The starting design was a 70-residue minibinder that laid two helices against its target, a bacterial four helix bundle protein. Everything said here about structures and binding comes from computational predictions, and none of it was measured.

Target sequence: MHNFKELKIWQKAIKVAEQVYILSSRFPSEEKYGLISQIRRSAISIPSNIAEGAGRNTNGEFKNFLGIANGSTNELCTQLIISEHLKLISEENIKPIINDLMEIQKMNFTLIKKFTN

Starting binder: SEDKRQIAAYYKSAKKRLPREDRFYKRAYEEARDSEPDAEAIRAAYYDRQLIKKGTKRTLRRLKRYLAAQ

Predicted structure:
């Protein structure tokens, strides 16, 4: 098994997921099965797919899972923007997470290019 | 690009996905139930998916009202 825990992109994705769980715990309980559930699922999907891709031994499979992780990154970013527009959280509080998601996307693109042949 | 366009695209995508996901989980539940009809875990998992379905519908209604008010 490749040591996915040493991947910087995975480490940052884990940190983002932790921040999302903390942040979404402040949401009203009526969003428990709505935005809270959806946001947390998107946040977990990012490091999970990076780790699964790293556990596969072909470049094509790794790139496929990195693509799925990038889709989840875009979805989480959108869900955080929605939450801010609905006044569930302030722009100031989502901005650091959005910046980290943009960095994850840059790292993801670099890894995909590295394994493209 | 404008946040409103990004939110509107998310709304359309989520609205389209909802019935597809609902059919998927219903089919998975029916197959699991037929294999292990007395498994309470299978029934509880499906109940949780129904709560998520309702929560998602509520969020989509709130989003639709938000987009209409812009």
């Amino acid at each position: 098994m490749h040591n996915f825990k040493e991947l910087k992109i995975w480490q940052k994705a884990i940190k983002v997921a932790e921040q999302v769980y903390i942040l979404s715990s402040r949401f009203p309980s009526e969003e428990k099965y709505g935005l809270i559930s959806q946001i947390r699922r998107s946040a977990i999907s990012i490091p999970s797919n990076i780790a699964e891709g790293a556990g596969r031994n072909t470049n094509g499979e790794f790139k496929n899972f990195l693509g799925i992780a990038n889709g989840s990154t875009n979805e989480l970013c959108t869900q955080l923007i929605i939450s801010e527009h609905l006044k569930l959280i302030s722009e100031e509080n989502i901005k650091p997470i959005i910046n980290d998601l943009m960095e994850i996307q840059k790292m993801n693109f670099t890894l995909i290019k590295k394994f493209t042949n | 690009s404008e946040d409103k366009r990004q939110i509107a695209a998310y709304y359309k995508s989520a609205k389209k996905r909802l019935p597809r996901e609902d059919r998927f989980y219903k089919r998975a539940y029916e197959e699991a139930r037929d294999s292990e009809p007395d498994a309470e875990a299978i029934r509880a998992a499906y109940y949780d998916r129904q709560l998520i379905k309702k929560g998602t519908k509520r969020t989509l209604r709130r989003l639709k009202r938000y987009l209409a008010a812009q």

The binder's first helix ran along the target stretch from E75 to H85. Its second helix covered the target region from E30 to R41 and also reached target I82, H85 and L86. Each design below was made from, and compared with, the best one up to that point, which I'll call the reference.

The first design made the change R62->W in the binder's second helix, where the arginine had formed a salt bridge with target E31. The takeaway was that predicted binding deteriorated, so the start remained the reference. The complex could not be modelled with confidence, which left the tryptophan's contacts unknown. A neutral ring cannot pair with glutamate as arginine does, and losing that charge was the likely cost.

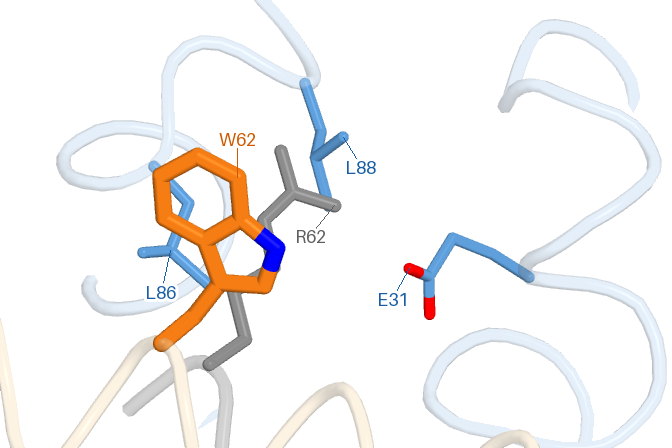
Binder change R62->W beside target E31, L86 and L88, with the old side chain in gray, the new one in orange and target residues in blue. Each close-up shows one of several predicted models, with close polar atoms joined by dashes; the text counts only contacts that most of the models share.

Next came I7->H + G55->T + R58->K. Binder I7 had rested against target I82 and H85, G55 had grazed target Y33 and G34, and R58 had hydrogen bonded to the backbone of target E30. The binder bearing these changes was predicted to stick far worse than the reference, and they were dropped. No reliable placement emerged. Putting a polar ring on a hydrophobic contact may have hurt, but the blame could not be divided among the three.

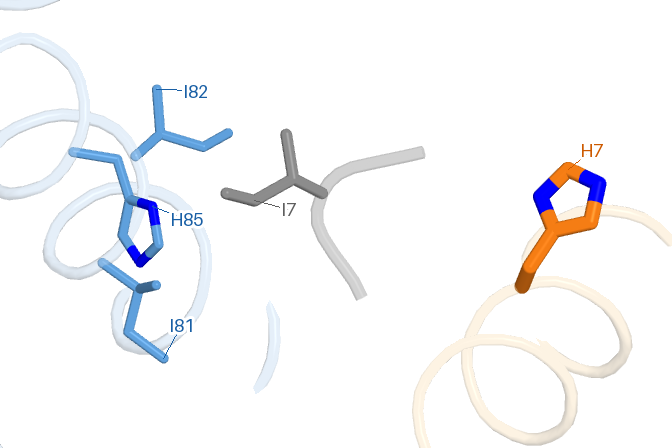
I7->H near target I81, I82 and H85, with the variant superimposed on the earlier design.

I7->Q changed only that first-helix isoleucine, the one lying against target I82 and H85. With glutamine there, the binder was expected to grip far worse, and the reference stood. Its position on the target was uncertain, but this time a single change accounted for the loss. Target I82 offers only hydrocarbon, so a polar amide probably made a poor neighbor for it.

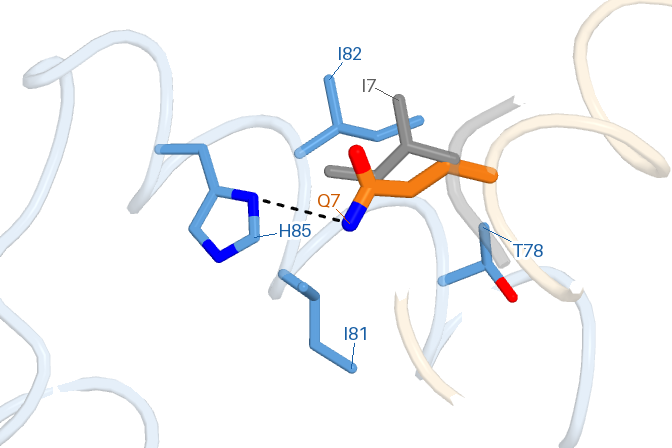
I7->Q among target T78, I81, I82 and H85.

L51->F + T59->N + Y66->L altered three sites along the second helix. Binder L51 had leaned on target Y33, and T59 had hydrogen bonded to target E31 while touching L35. Binder Y66 had covered target H85 and L86, with a hydrogen bond to the histidine. With this trio in place, the binder plausibly bound far worse, going by the prediction, and the design was set aside. There was no dependable complex to inspect. Removing the ring at position 66 was one possible cause, though either other change could have contributed.

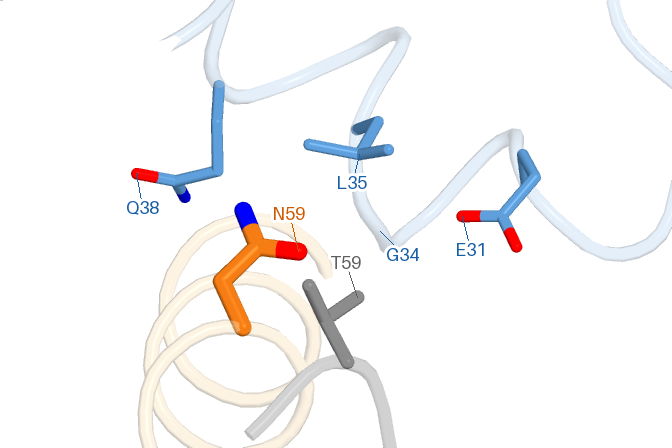
T59->N with target E31, G34, L35 and Q38.

Another design combined Y10->T + L51->M + T56->K. Binder Y10, in the first helix, had nestled among target E75, T78, Q79 and I82 and hydrogen bonded to Q79. Binder L51 had contacted target Y33, and T56 had hydrogen bonded to target Q38. Once these changes were built in, the target was predicted to find the binder a far looser partner, so none was kept. The modelling gave no trustworthy arrangement. Threonine probably could not fill the tyrosine's space, but this design did not isolate that effect.

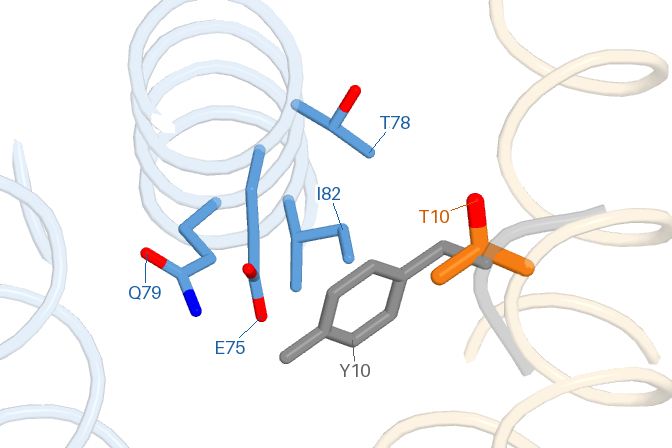
Y10->T against target E75, T78, Q79 and I82, with the variant overlaid on the earlier design.

R62->L returned to the binder arginine that paired with target E31. The computed consequence for complex formation was a loss, and the arginine stayed. Where the leucine sat could not be established. An aromatic and an aliphatic replacement had now both fallen short, which suggested that hydrophobic surface was no substitute for positive charge here.

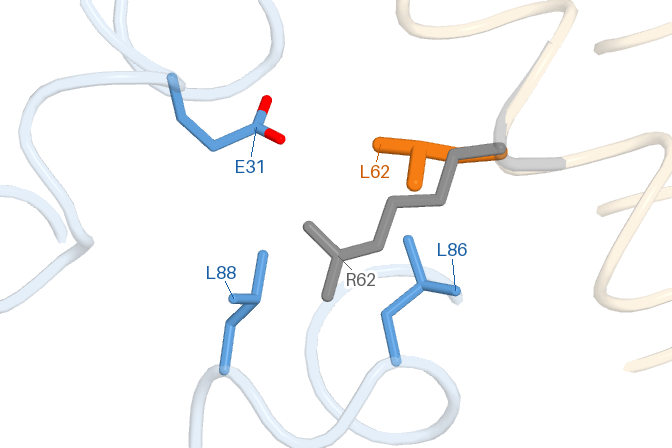
R62->L near target E31, L86 and L88, with the variant placed as the earlier design sat.

Y66->W replaced the tyrosine near the end of the binder's second helix, which had lain across target H85 and L86 and hydrogen bonded to H85. The upshot was that predicted binding improved greatly, and this design became the reference. Tryptophan kept contact with both residues but made no hydrogen bond to H85, and binder R58 also lost its bond to the target E30 backbone. The broader ring presumably covered the histidine and leucine well enough to outweigh both losses.

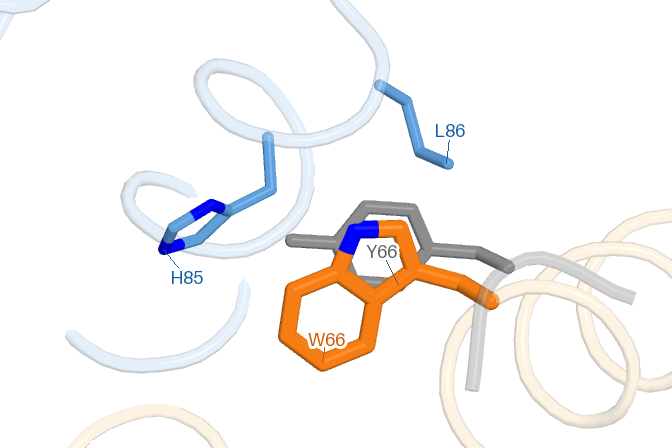
Y66->W alongside target H85 and L86.

On that W66 background, Y10->T was tried alone. The tyrosine had touched target E75, T78, Q79 and I82, with a hydrogen bond to Q79. The binder carrying threonine was predicted to hold on far worse than the reference, so Y10 was retained. No convincing bound arrangement came out. Threonine also has a hydroxyl, but it likely lacked both the reach to get to Q79 and the broad face to cover the surrounding helix.

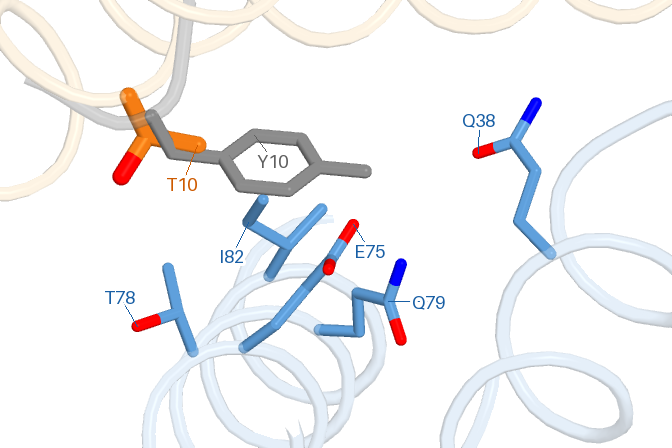
Y10->T with target Q38, E75, T78, Q79 and I82, the variant superimposed on the earlier design.

L51->Q put a polar side chain where the binder's leucine had rested on target Y33. With this change, the modelled grip was about the same, and the reference kept its leucine. Glutamine lay against Y33 too. Its methylene groups and flat amide can both sit on an aromatic ring, so this contact apparently did not need a strictly hydrophobic residue.

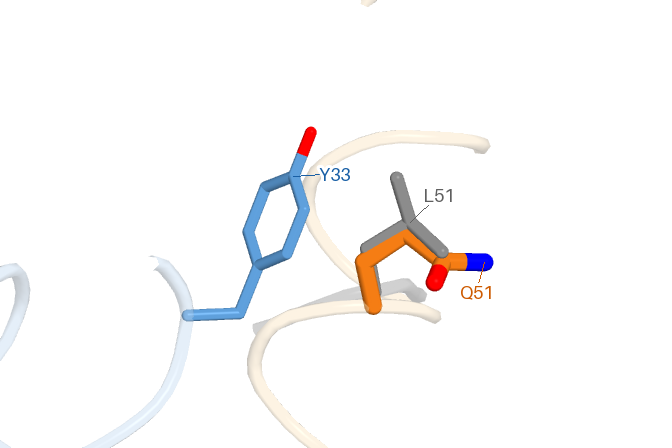
L51->Q next to target Y33.

I7->F put an aromatic ring in place of the binder isoleucine that met target I82 and H85. On the computed evidence, the binder with phenylalanine plausibly bound far worse, and the change was discarded. The ring's contacts could not be read reliably. Since polar glutamine and bulky, hydrophobic phenylalanine had both done badly, the site seemed to select for size and shape as well as greasiness.

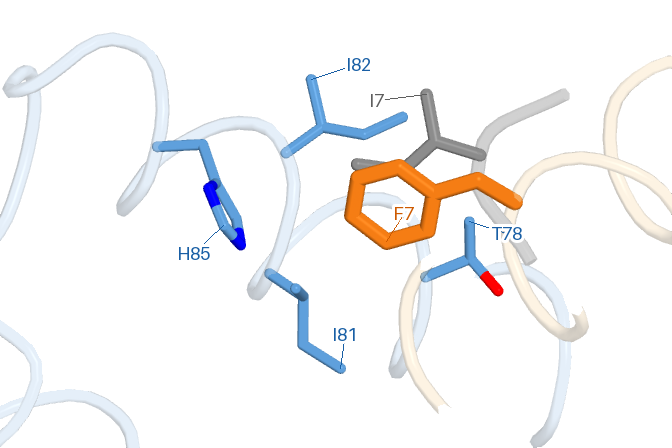
I7->F amid target T78, I81, I82 and H85.

R49->M swapped out a second-helix arginine that had sat close to another positive charge, target R41. With methionine engineered in, the target was expected to find the binder a far looser partner, and R49 stayed. Methionine made no consistent contact with the target, while binder R62 picked up a contact with target L86. These contacts did not explain the result, since removing a like-charge pairing would ordinarily be expected to help.

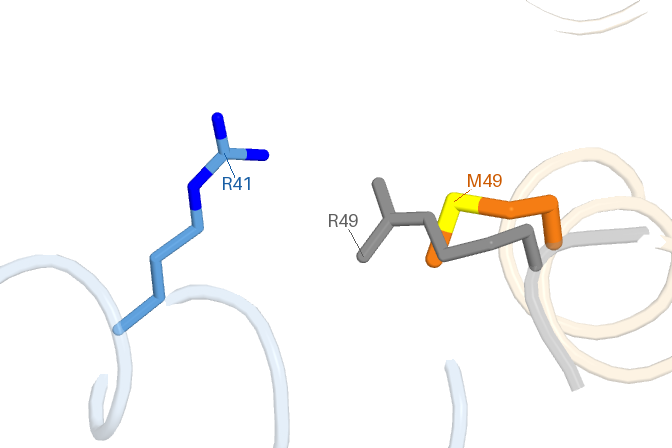
R49->M and target R41.

T56->K, now on its own, replaced the binder threonine that hydrogen bonded to target Q38. For complex formation, the predicted result was a loss, leaving the reference unchanged. Lysine touched Q38 without the hydrogen bond and brought its charge near target R41. Elsewhere, binder Y25 and T59 gained hydrogen bonds to target R41 and Q38, respectively. Binder Q6 stopped packing against target T78, and binder R49 was no longer close to R41. The missing threonine bond and the new repulsion may have outweighed the gains.

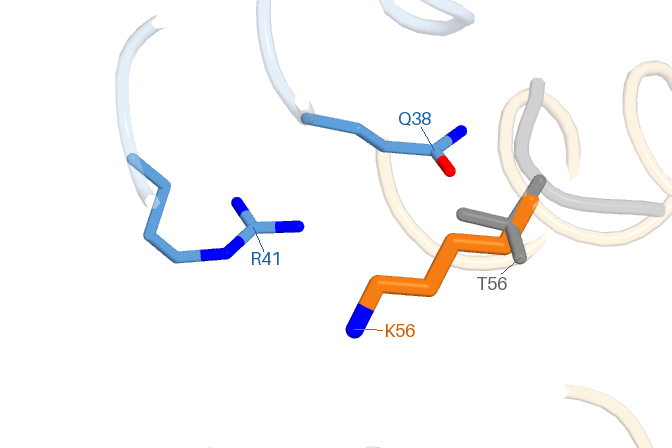
T56->K beside target Q38 and R41.

R62->K exchanged the binder arginine bridging to target E31 for a lysine. The takeaway here was that predicted binding improved, and K62 joined W66 in the reference. Lysine formed salt bridges with both target E30 and E31 and also lay against target L86. That fitted the tryptophan and leucine results: the position appeared to need a positive charge, and the slimmer lysine perhaps placed it better between the two glutamates.

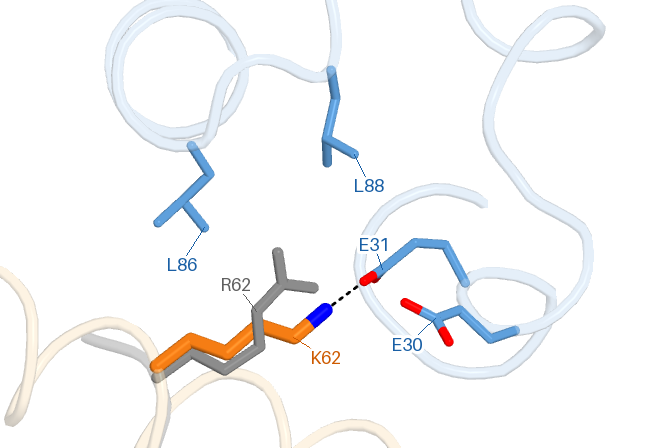
R62->K with target E30, E31, L86 and L88.

Q6->Y + L51->Y + G55->L involved both helices. Binder Q6 had touched and hydrogen bonded to target T78, L51 had sat on target Y33, and G55 had only brushed target Y33, G34 and Q38. The binder bearing all three was computed to stick far worse than the reference, and they went no further. Its placement was too uncertain to interpret. Leucine may have been crowded where glycine had allowed a close approach, but position 55 was never changed alone.

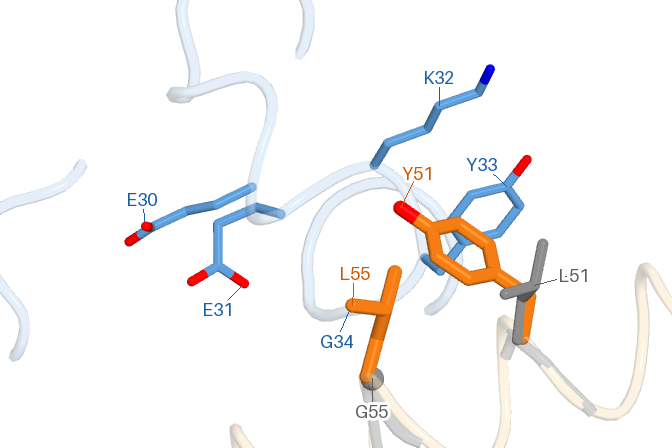
G55->L and L51->Y near target E30, E31, K32, Y33 and G34, with the variant overlaid on the earlier design.

L51->P revisited the second-helix leucine that contacted target Y33. With proline, the binder was predicted to grip far worse, so leucine remained. No well-defined complex was obtained. Proline lacks the backbone NH that a helix uses for hydrogen bonding, and because glutamine had been tolerated here, a distorted helix was a likelier cause than the loss of leucine's side chain.

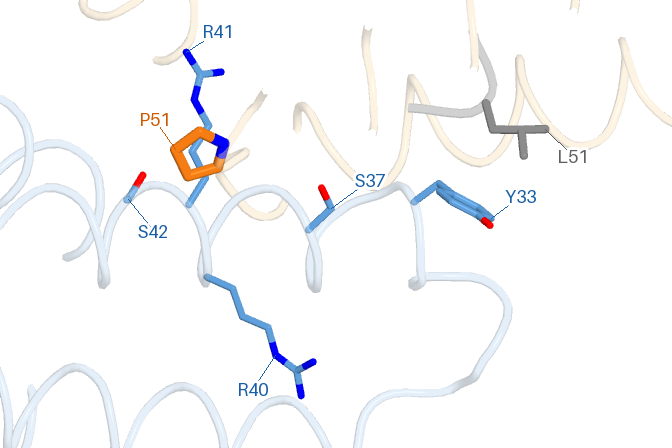
L51->P with target Y33, S37, R40, R41 and S42.

In S13->R + D48->E + T59->L, binder S13 had had no persistent target contact, D48 had skimmed target Y33, and T59 had rested against target L35. With these in place, the prediction was that the binder plausibly bound better, and all three entered the reference. Binder R13 formed a salt bridge with target E75, E48 still only skimmed Y33, and L59 kept the L35 contact. Binder Q6 lost its hydrogen bond to target T78, and K62 and W66 both stopped packing against target L86. The added charge pair or the leucine-to-leucine contact could have explained the gain, but neither was tested separately.

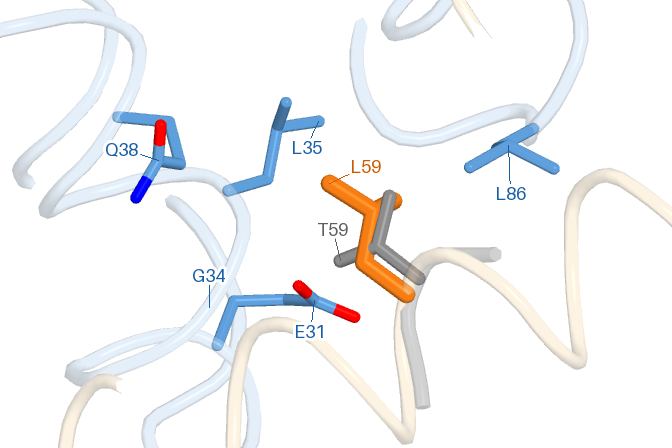
T59->L among target E31, G34, L35, Q38 and L86.

That design was the best overall, carrying S13->R + D48->E + T59->L + R62->K + Y66->W. It was predicted to bind far better than the start, and its interface was modelled with confidence.

Final binder: SEDKRQIAAYYKRAKKRLPREDRFYKRAYEEARDSEPDAEAIRAAYYERQLIKKGTKRLLRKLKRWLAAQ

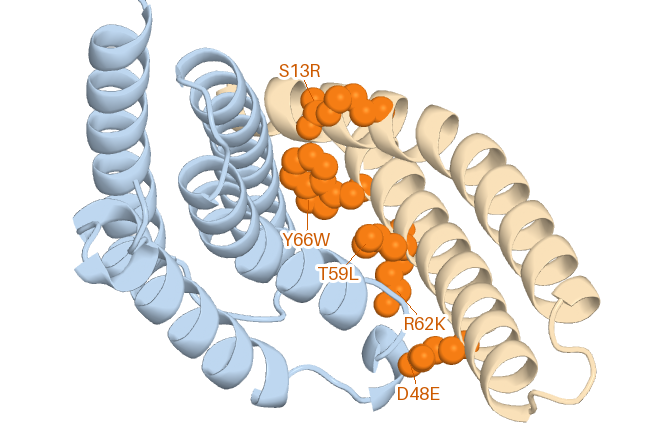
The whole final complex, with the target in pale blue, the binder in pale orange and the side chains that differ from the start as orange spheres.

For this target, the predictions favored a closely fitted set of binder side chains around target I82 and H85: isoleucine at 7, tyrosine at 10 with its hydrogen bond to target Q79, and tryptophan at 66. Binder D3 and L63 touched the same patch but were never varied. Around that core, they favored positive charge facing the target's glutamates, most clearly lysine at 62 against E30 and E31. The best design also paired binder R13 and R17 with target E75, binder E21 with target R41, and binder L59 with target L35, though their individual contributions were not established.

At binder position 56, a small hydrogen-bonding threonine was preferred to lysine, while 51 accepted leucine or glutamine against target Y33. The predictions argued against a polar or bulky residue at 7, a small one at 10, an uncharged hydrophobe at 62 and proline at 51, and more tentatively against enlarging G55. They also favored keeping R49 over methionine, even though it sat near a like charge on the target.